User: The target is a phasin domain-containing protein from an Anaerolineales bacterium: MTDDKNFVEKGLEKNVELWEKWTGAYMDTMFKAMDKTMEQSATFQEHIDKAVSMAFHAQSAAMMNTLKTMQDQLEKLTNKVDEFIHAEK
The starting minibinder is: SKKERKLKTARALKKLIKQLKKVIKDILKILEDFEENGVNDPEKVFELYRLIQKGIALTKLIRKAVKKVYN

Predicted structure:
């Protein structure tokens, strides 16, 4: 209830950094494979399996766990915002 | 007044949170599909990228709105 500073500094800022790391390390590899696939449509699966599949699977569980933590943080934030809106004054 | 502006921002913040919740659900659906079926659909890869970019943008807007309401 009085942890608004911690809520801003710990939750949302850390999550933005994780979102940006995911984009840099993960999606650049996927886009390179997709660019090649758009030129050679028969090889999309092969490029994904060779270049990206192991990296995708290694990060997928961590991404899903982080996204579930974000859902919990957003539920808590929703409750705090509702309290602010409905505060007795 | 300041209180009225913060309340308006708090209502906008609720809308942003709803949008981000949907983005996260949609990302989880795609990631679960990739886990089960492999990465075999270029359109889903493009959609995942767009959703992640939207998630970044929404998270930044939510952070800004939280500061306005609680600072």
């Amino acid at each position: 209830m009085t942890d608004d500073k911690n809520f801003v500094e710990k939750g949302l800022e850390k999550n933005v950094e994780l979102w940006e790391k995911w984009t840099g390390a993960y999606m650049d590899t996927m886009f390179k494979a997709m660019d090649k696939t758009m030129e050679q449509s028969a090889t999309f699966q092969e490029h994904i399996d060779k270049a990206v599949s192991m990296a995708f699977h290694a990060q997928s569980a961590a991404m899903m766990n982080t996204l579930k933590t974000m859902q919990d943080q957003l539920e808590k934030l929703t409750n705090k915002v509702d309290e602010f809106i409905h505060a007795e004054k | 007044s300041k209180k009225e502006r913060k309340l308006k921002t708090a209502r906008a913040l609720k809308k942003l949170i709803k949008q981000l919740k949907k983005v996260i659900k949609d990302i989880l659906k795609i990631l679960e599909d990739f886990e089960e079926n492999g990465v075999n659909d270029p359109e889903k890869v493009f959609e995942l990228y767009r959703l992640i970019q939207k998630g970044i943008a929404l998270t930044k807007l939510i952070r800004k709105a939280v500061k306005k309401v609680y600072n």
Where do they meet?

Expert: The binder's two helices lie along a helical, largely hydrophobic target surface that includes Trp19, Phe56, Met64, Leu74 and Phe84. All structures and substitution effects here are computed, not measured. Each step is compared with the reference, the best design so far. Substituted residues are always the binder's, and their contact partners the target's.

User: What do Lys14Ile, Phe46Tyr, Lys60Met and Tyr70Trp do?

Expert: The lysines form salt bridges with Asp82 and Glu20, Phe46 touches Phe31, and Tyr70 hydrogen-bonds to Lys80's backbone. Predicted affinity holds steady. Trp70's packing against Val81 and Phe84 may offset the lost bridges.

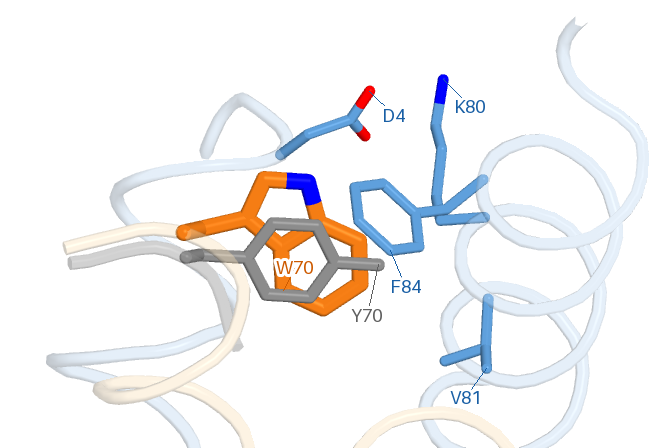
Tyr70Trp, old side chain gray and new orange, with target Lys80, Val81 and Phe84 in blue. These views use one predicted model apiece and draw its polar contacts as dashes; some don't hold up in repeat predictions, and the text doesn't count them.

User: And Leu48Ala with Arg63Gln?

Expert: Leu48 touches Tyr26, and Arg63 pairs with Glu13. Predicted binding is about the same. Ala48 retains Tyr26 while Gln63 meets Leu12, suggesting that the salt bridge is dispensable.

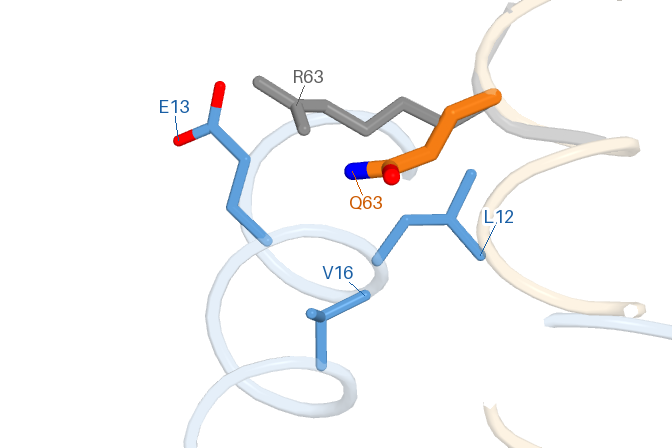
Arg63Gln with target Leu12 and Glu13.

User: What about Ile17Val, Leu31Tyr, Glu35Val and Asn40Asp?

Expert: Ile17 touches Leu74 and Leu77, Leu31 sits against Phe56, Met63 and Met64, Glu35 hydrogen-bonds to Ser60, and Asn40 grazes Phe44. This step is expected to hurt. Tyr31 adds Leu67, but its hydroxyl may suit that nonpolar patch poorly, and Val35 loses the hydrogen bond.

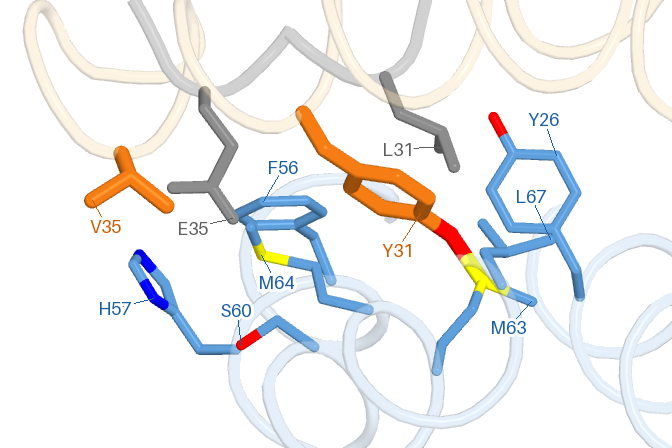
Leu31Tyr and Glu35Val with target Phe56, Ser60 and Met64.

User: Leu31Ala, Pro42Val, Leu48Tyr and Lys67Trp?

Expert: Leu31 occupies that patch, Pro42 touches Phe44, Leu48 touches Tyr26, and Lys67 has no stable partner. Predicted affinity decreases. Tyr48 gains Phe56, but Ala31 loses Met63, possibly leaving a gap.

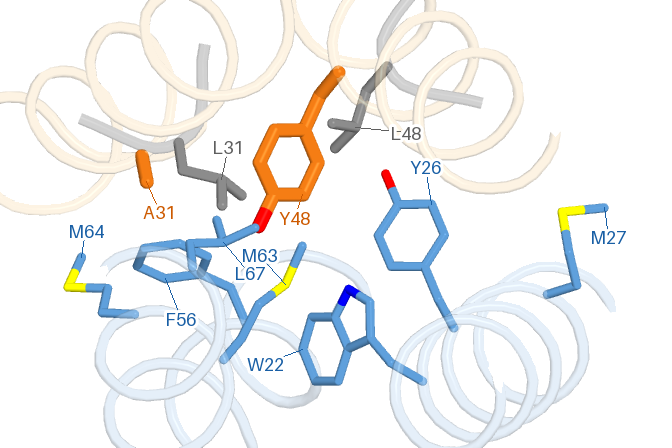
Leu31Ala and Leu48Tyr with target Tyr26, Phe56 and Met63.

User: How about Ala10Phe with Pro42Phe?

Expert: Ala10 lies against Phe84 and Ile85, and Pro42 against Phe44. The pair is predicted to destabilize the complex greatly. The binder cannot be placed reliably, so crowding at position 10 is only a guess.

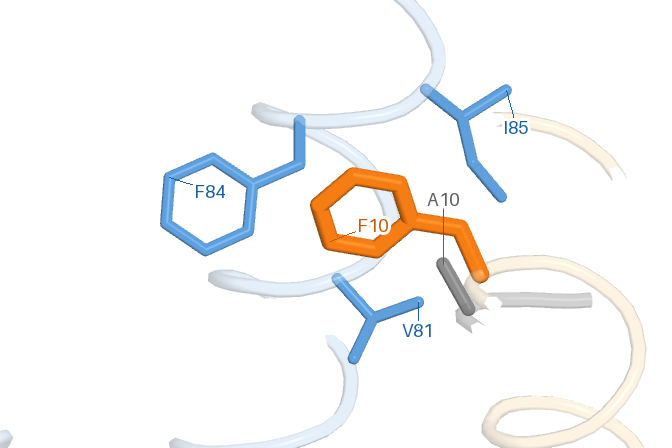
Ala10Phe with target Phe84 and Ile85.

User: Arg11Lys, Val39Ile, Tyr49Phe and Tyr70Phe?

Expert: Arg11 grazes Ile85, loop residue Val39 touches Met30, Phe44 and Phe56, Tyr49 meets Met27 and Phe31, and Tyr70 bonds to Lys80. Little change is predicted. Both phenylalanines pack more broadly, perhaps compensating for Ile39 keeping only Phe56.

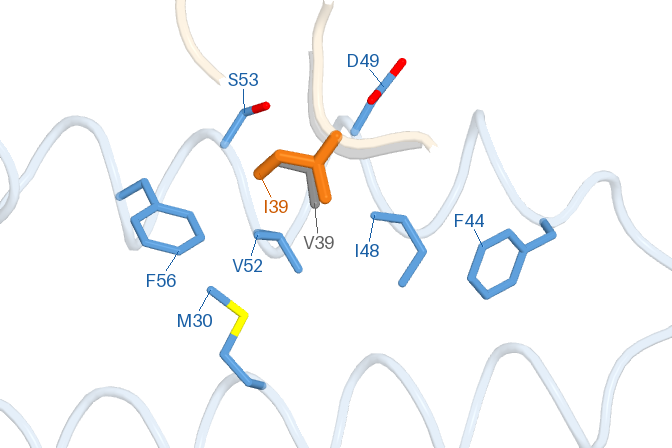
Val39Ile with target Met30, Phe44 and Phe56.

User: What happens with Leu28Trp and Phe34Ile?

Expert: Leu28 contacts Met64 and Leu67, and Phe34 contacts Phe56. Expected affinity stays level. Trp28 finds no new partners for its bulk, and Ile34's loss of Phe56 seems tolerated.

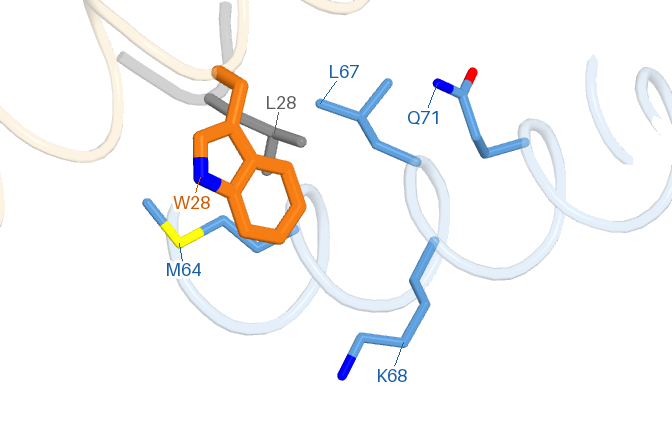
Leu28Trp with target Met64 and Leu67.

User: And Leu31Val with Val39Thr?

Expert: Both old residues touch Phe56, with Leu31 also on Met63 and Met64. This design is predicted to bind more weakly. Thr39 hydrogen-bonds to the backbone of Asp49 and Ser53 but gives up its former hydrophobic partners, and Val31 loses Met63. The lost packing may outweigh the bonds.

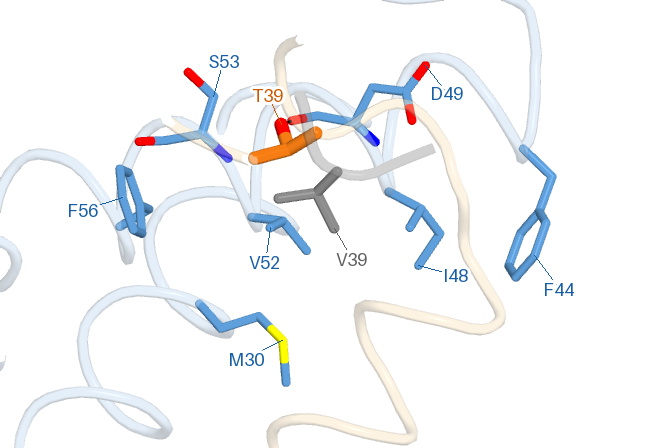
Val39Thr with target Asp49, Val52 and Ser53.

User: Leu28Ile, Val45Arg, Ile52Leu and Arg63Ile?

Expert: Leu28 touches Met64 and Leu67, Val45 touches Met30 and Met34, Ile52 meets Trp19, and Arg63 pairs with Glu13. Predicted affinity increases, making this the reference. Ile28 keeps its partners, Arg45 makes a backbone hydrogen bond with Tyr26, Leu52 spreads across Trp19, Trp22 and Thr23, and Ile63 reaches Leu12. Broader packing along the second helix may explain the gain, though no substitution is isolated.

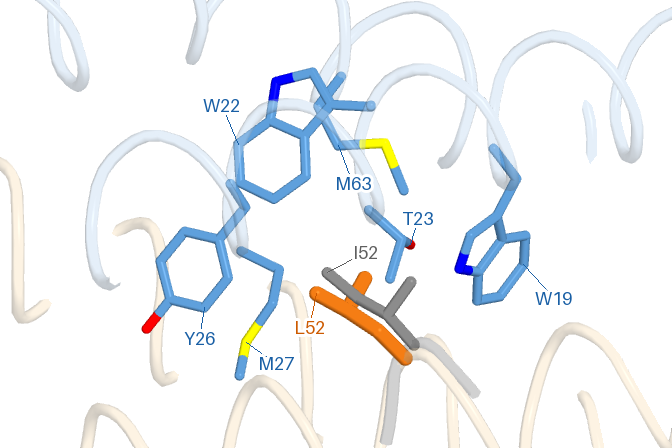
Ile52Leu with target Trp19, Trp22 and Thr23.

User: What about Lys14Leu and Ile17Pro?

Expert: Lys14 pairs with Asp82, and Ile17 rests on Leu74 and Leu77. These are expected to hurt badly. The salt bridge and Leu77 contact disappear, and proline, lacking a backbone amide hydrogen, probably disrupts the first helix.

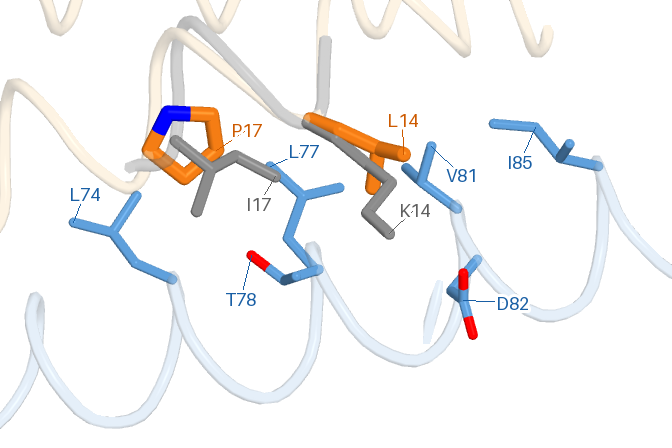
Lys14Leu and Ile17Pro with target Leu74, Leu77 and Asp82.

User: Ala10Tyr, Gly55Leu, Ile63Lys and Val69Tyr?

Expert: Ala10 and Val69 touch Phe84, Gly55 grazes Trp19, and Ile63 meets Leu12 and Glu13. The set is predicted to destabilize the complex. Leu55 gains Met70 and Lys63 pairs with Glu13, but binder Tyr69 and Lys6 lose target Phe84. The added rings may fit that end poorly.

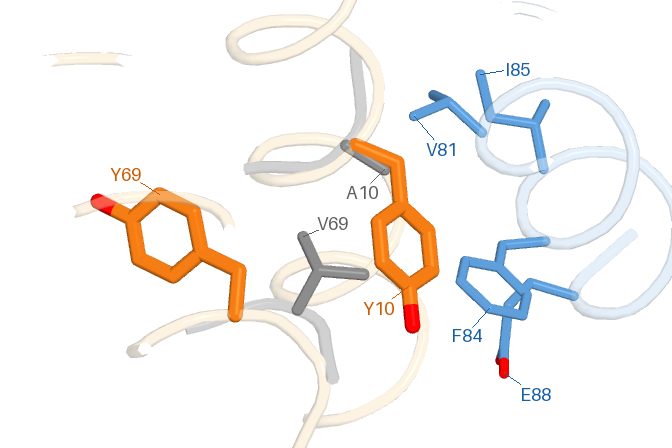
Ala10Tyr and Val69Tyr with target Phe84, Ile85 and Glu88.

User: And Leu51Thr with Lys67Tyr?

Expert: Leu51 brushes Trp19, while Lys67 now pairs with Glu9 and Glu13. Predicted binding hardly moves. Both new residues make little contact, so those bridges appear to contribute little.

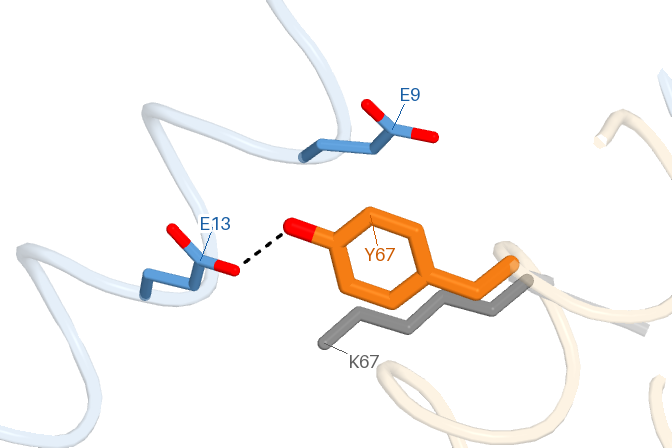
Lys67Tyr with target Glu9 and Glu13.

User: Leu31Trp, Thr59Phe, Lys67Glu and Tyr70Met?

Expert: Leu31 touches Phe56 and Met64, Thr59 meets Val16 and Met70, Lys67 holds those bridges, and Tyr70 contacts Lys5, Lys80 and Phe84. Predicted affinity decreases sharply. Trp31 and Phe59 add contacts, but Glu67 approaches Glu13 and Met70 keeps only Lys5. Charge repulsion, crowding and lost packing could all contribute.

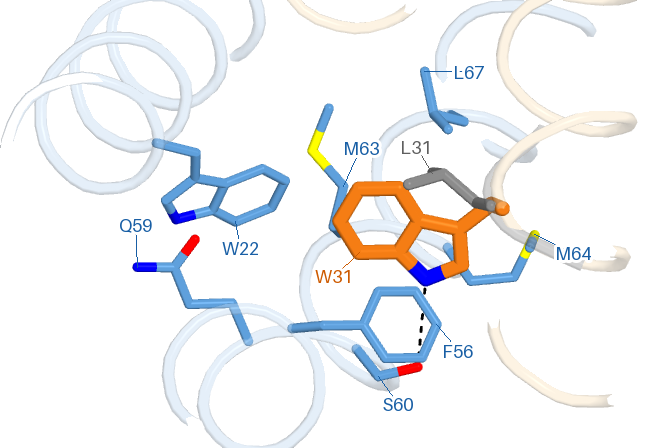
Leu31Trp with target Phe56, Ser60 and Met64.

User: How do Lys21Ile and Lys60His fare?

Expert: Lys21 contacts Leu74, Glu75 and Thr78, and Lys60 pairs with Glu20. The predicted effect is neutral. Ile21 keeps only Leu74, while His60 hydrogen-bonds to Glu20 and gains Val16, perhaps balancing the loss.

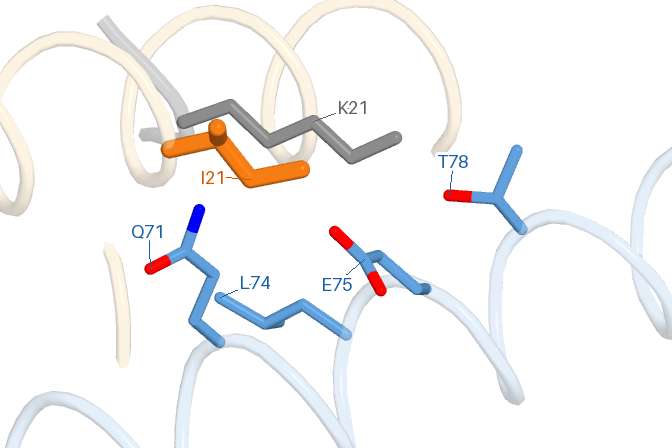
Lys21Ile with target Leu74, Glu75 and Thr78.

User: Ile24Tyr, Leu48Phe, Leu52Met and Ile62Phe?

Expert: Ile24 touches Trp19, Leu67 and Gln71, Leu48 meets Tyr26, Leu52 spans Trp19, Trp22 and Thr23, and Ile62 grazes Leu77. The design is predicted to bind far more weakly. Phe62 packs more closely, but Tyr24 loses Leu67 and Met52 keeps only Trp19. The larger rings may wedge the helices out of position.

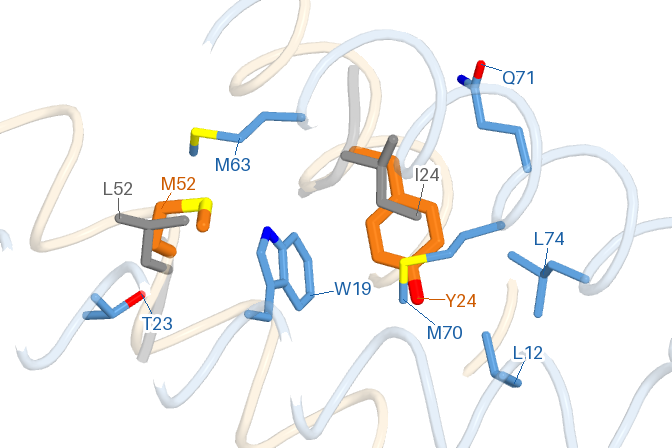
Ile24Tyr and Leu52Met with target Trp19, Thr23 and Met70.

User: And Arg11Leu with Val69Ile?

Expert: Arg11 skims Ile85, and Val69 touches Phe84. No real change in affinity is expected. Both replacements keep those contacts, consistent with mild changes at the interface's edge.

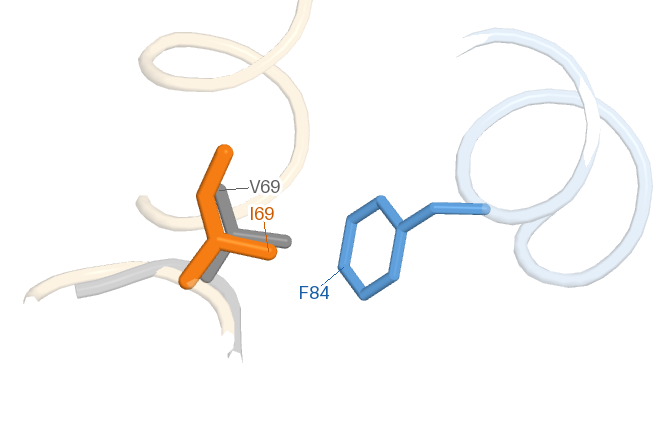
Val69Ile with target Phe84.

User: What about Tyr49Ile and Ile56Lys?

Expert: Tyr49 now touches Thr23 and Met27, and Ile56 touches Trp19, Glu20 and Thr23. This design is predicted to bind more tightly and becomes the reference. Ile49 meets Tyr26 and Met27, while Lys56 lies along Val16 and Trp19 and pairs with Glu20. Lysine's nonpolar stem and charged tip plausibly suit this mixed surface, though either substitution could be responsible.

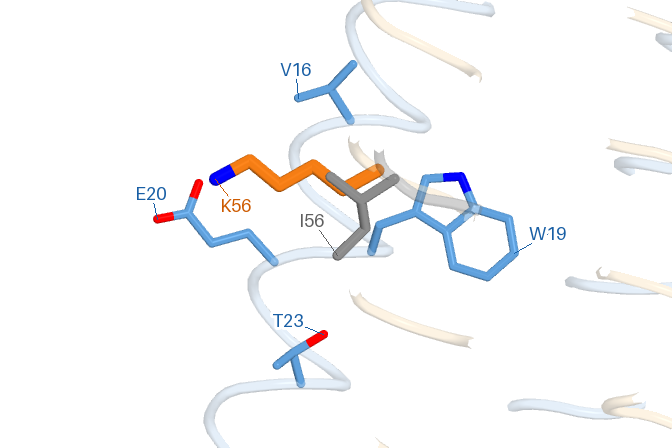
Ile56Lys with target Val16, Trp19 and Glu20.

User: Leu31Phe, Arg45Val, Lys56Ile and Tyr70Leu?

Expert: Leu31 touches Ser60, Met63 and Met64, Arg45 now contacts Val52, Ser53 and Phe56, Lys56 pairs with Glu20, and Tyr70 bonds to Lys80. Together they are expected to hurt. Phe31 gains Phe56 and Leu67, but Val45 keeps only Val52, Leu70 makes only glancing contact, and the Glu20 bridge passes to binder Lys60. Lost hydrogen bonds may contribute.

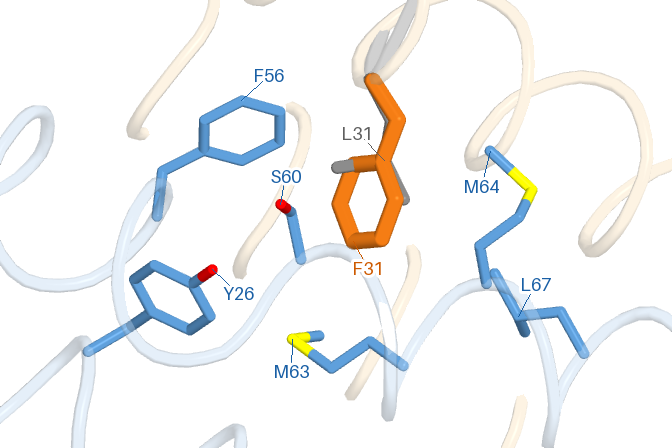
Leu31Phe with target Phe56, Met63 and Met64.

User: And Lys6Ser with Arg45Lys?

Expert: Lys6 touches Phe84, and Arg45 hydrogen-bonds to Ser53. Predicted affinity is essentially unchanged. Ser6 retains Phe84, and Lys45 retains Val52 and Phe56 without the hydrogen bond, suggesting that packing matters more there.

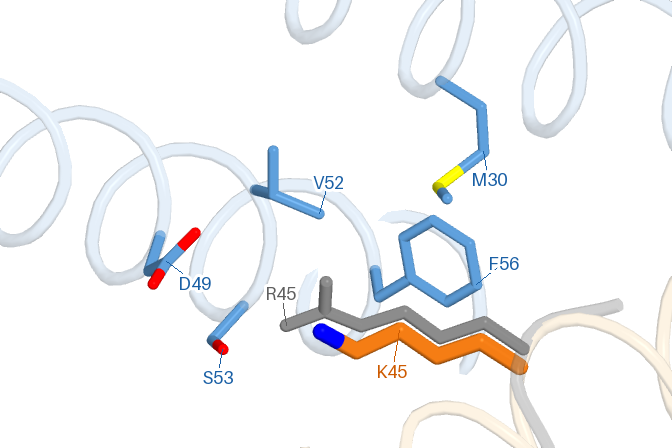
Arg45Lys with target Val52, Ser53 and Phe56.

User: Which design comes out best?

Expert: The one carrying Leu28Ile, Val45Arg, Tyr49Ile, Ile52Leu, Ile56Lys and Arg63Ile: SKKERKLKTARALKKLIKQLKKVIKDIIKILEDFEENGVNDPEKRFELIRLLQKGKALTKLIIKAVKKVYN
It is predicted to bind more tightly than the start, with moderate confidence in its modelled interface.

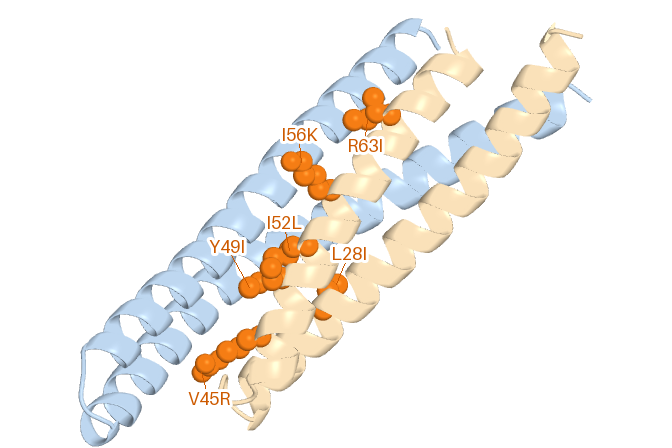
The final complex, with the target pale blue, the binder pale orange and substituted side chains as orange spheres.

User: So what does this target want from a binder?

Expert: The predictions favor medium-sized aliphatic side chains along both helices. In the first, binder Ile17, Ile24, Ile28 and Leu31 cover the target from Met63 to Leu77. In the second, Ile49, Leu52 and Ile63 meet target Tyr26, Trp19 and Leu12. Long, positively charged side chains suit binder position 56, beside target Glu20, and position 45, against target Val52 and Phe56. An aromatic residue suits position 70, near target Phe84.

They disfavor proline within the first helix, large rings at binder positions 10 and 24, and negative charge at 67, near target Glu13. Every step replacing binder Leu31, with a smaller or larger residue, lowers predicted affinity. Because the substitutions always come in groups, each of these preferences remains an inference.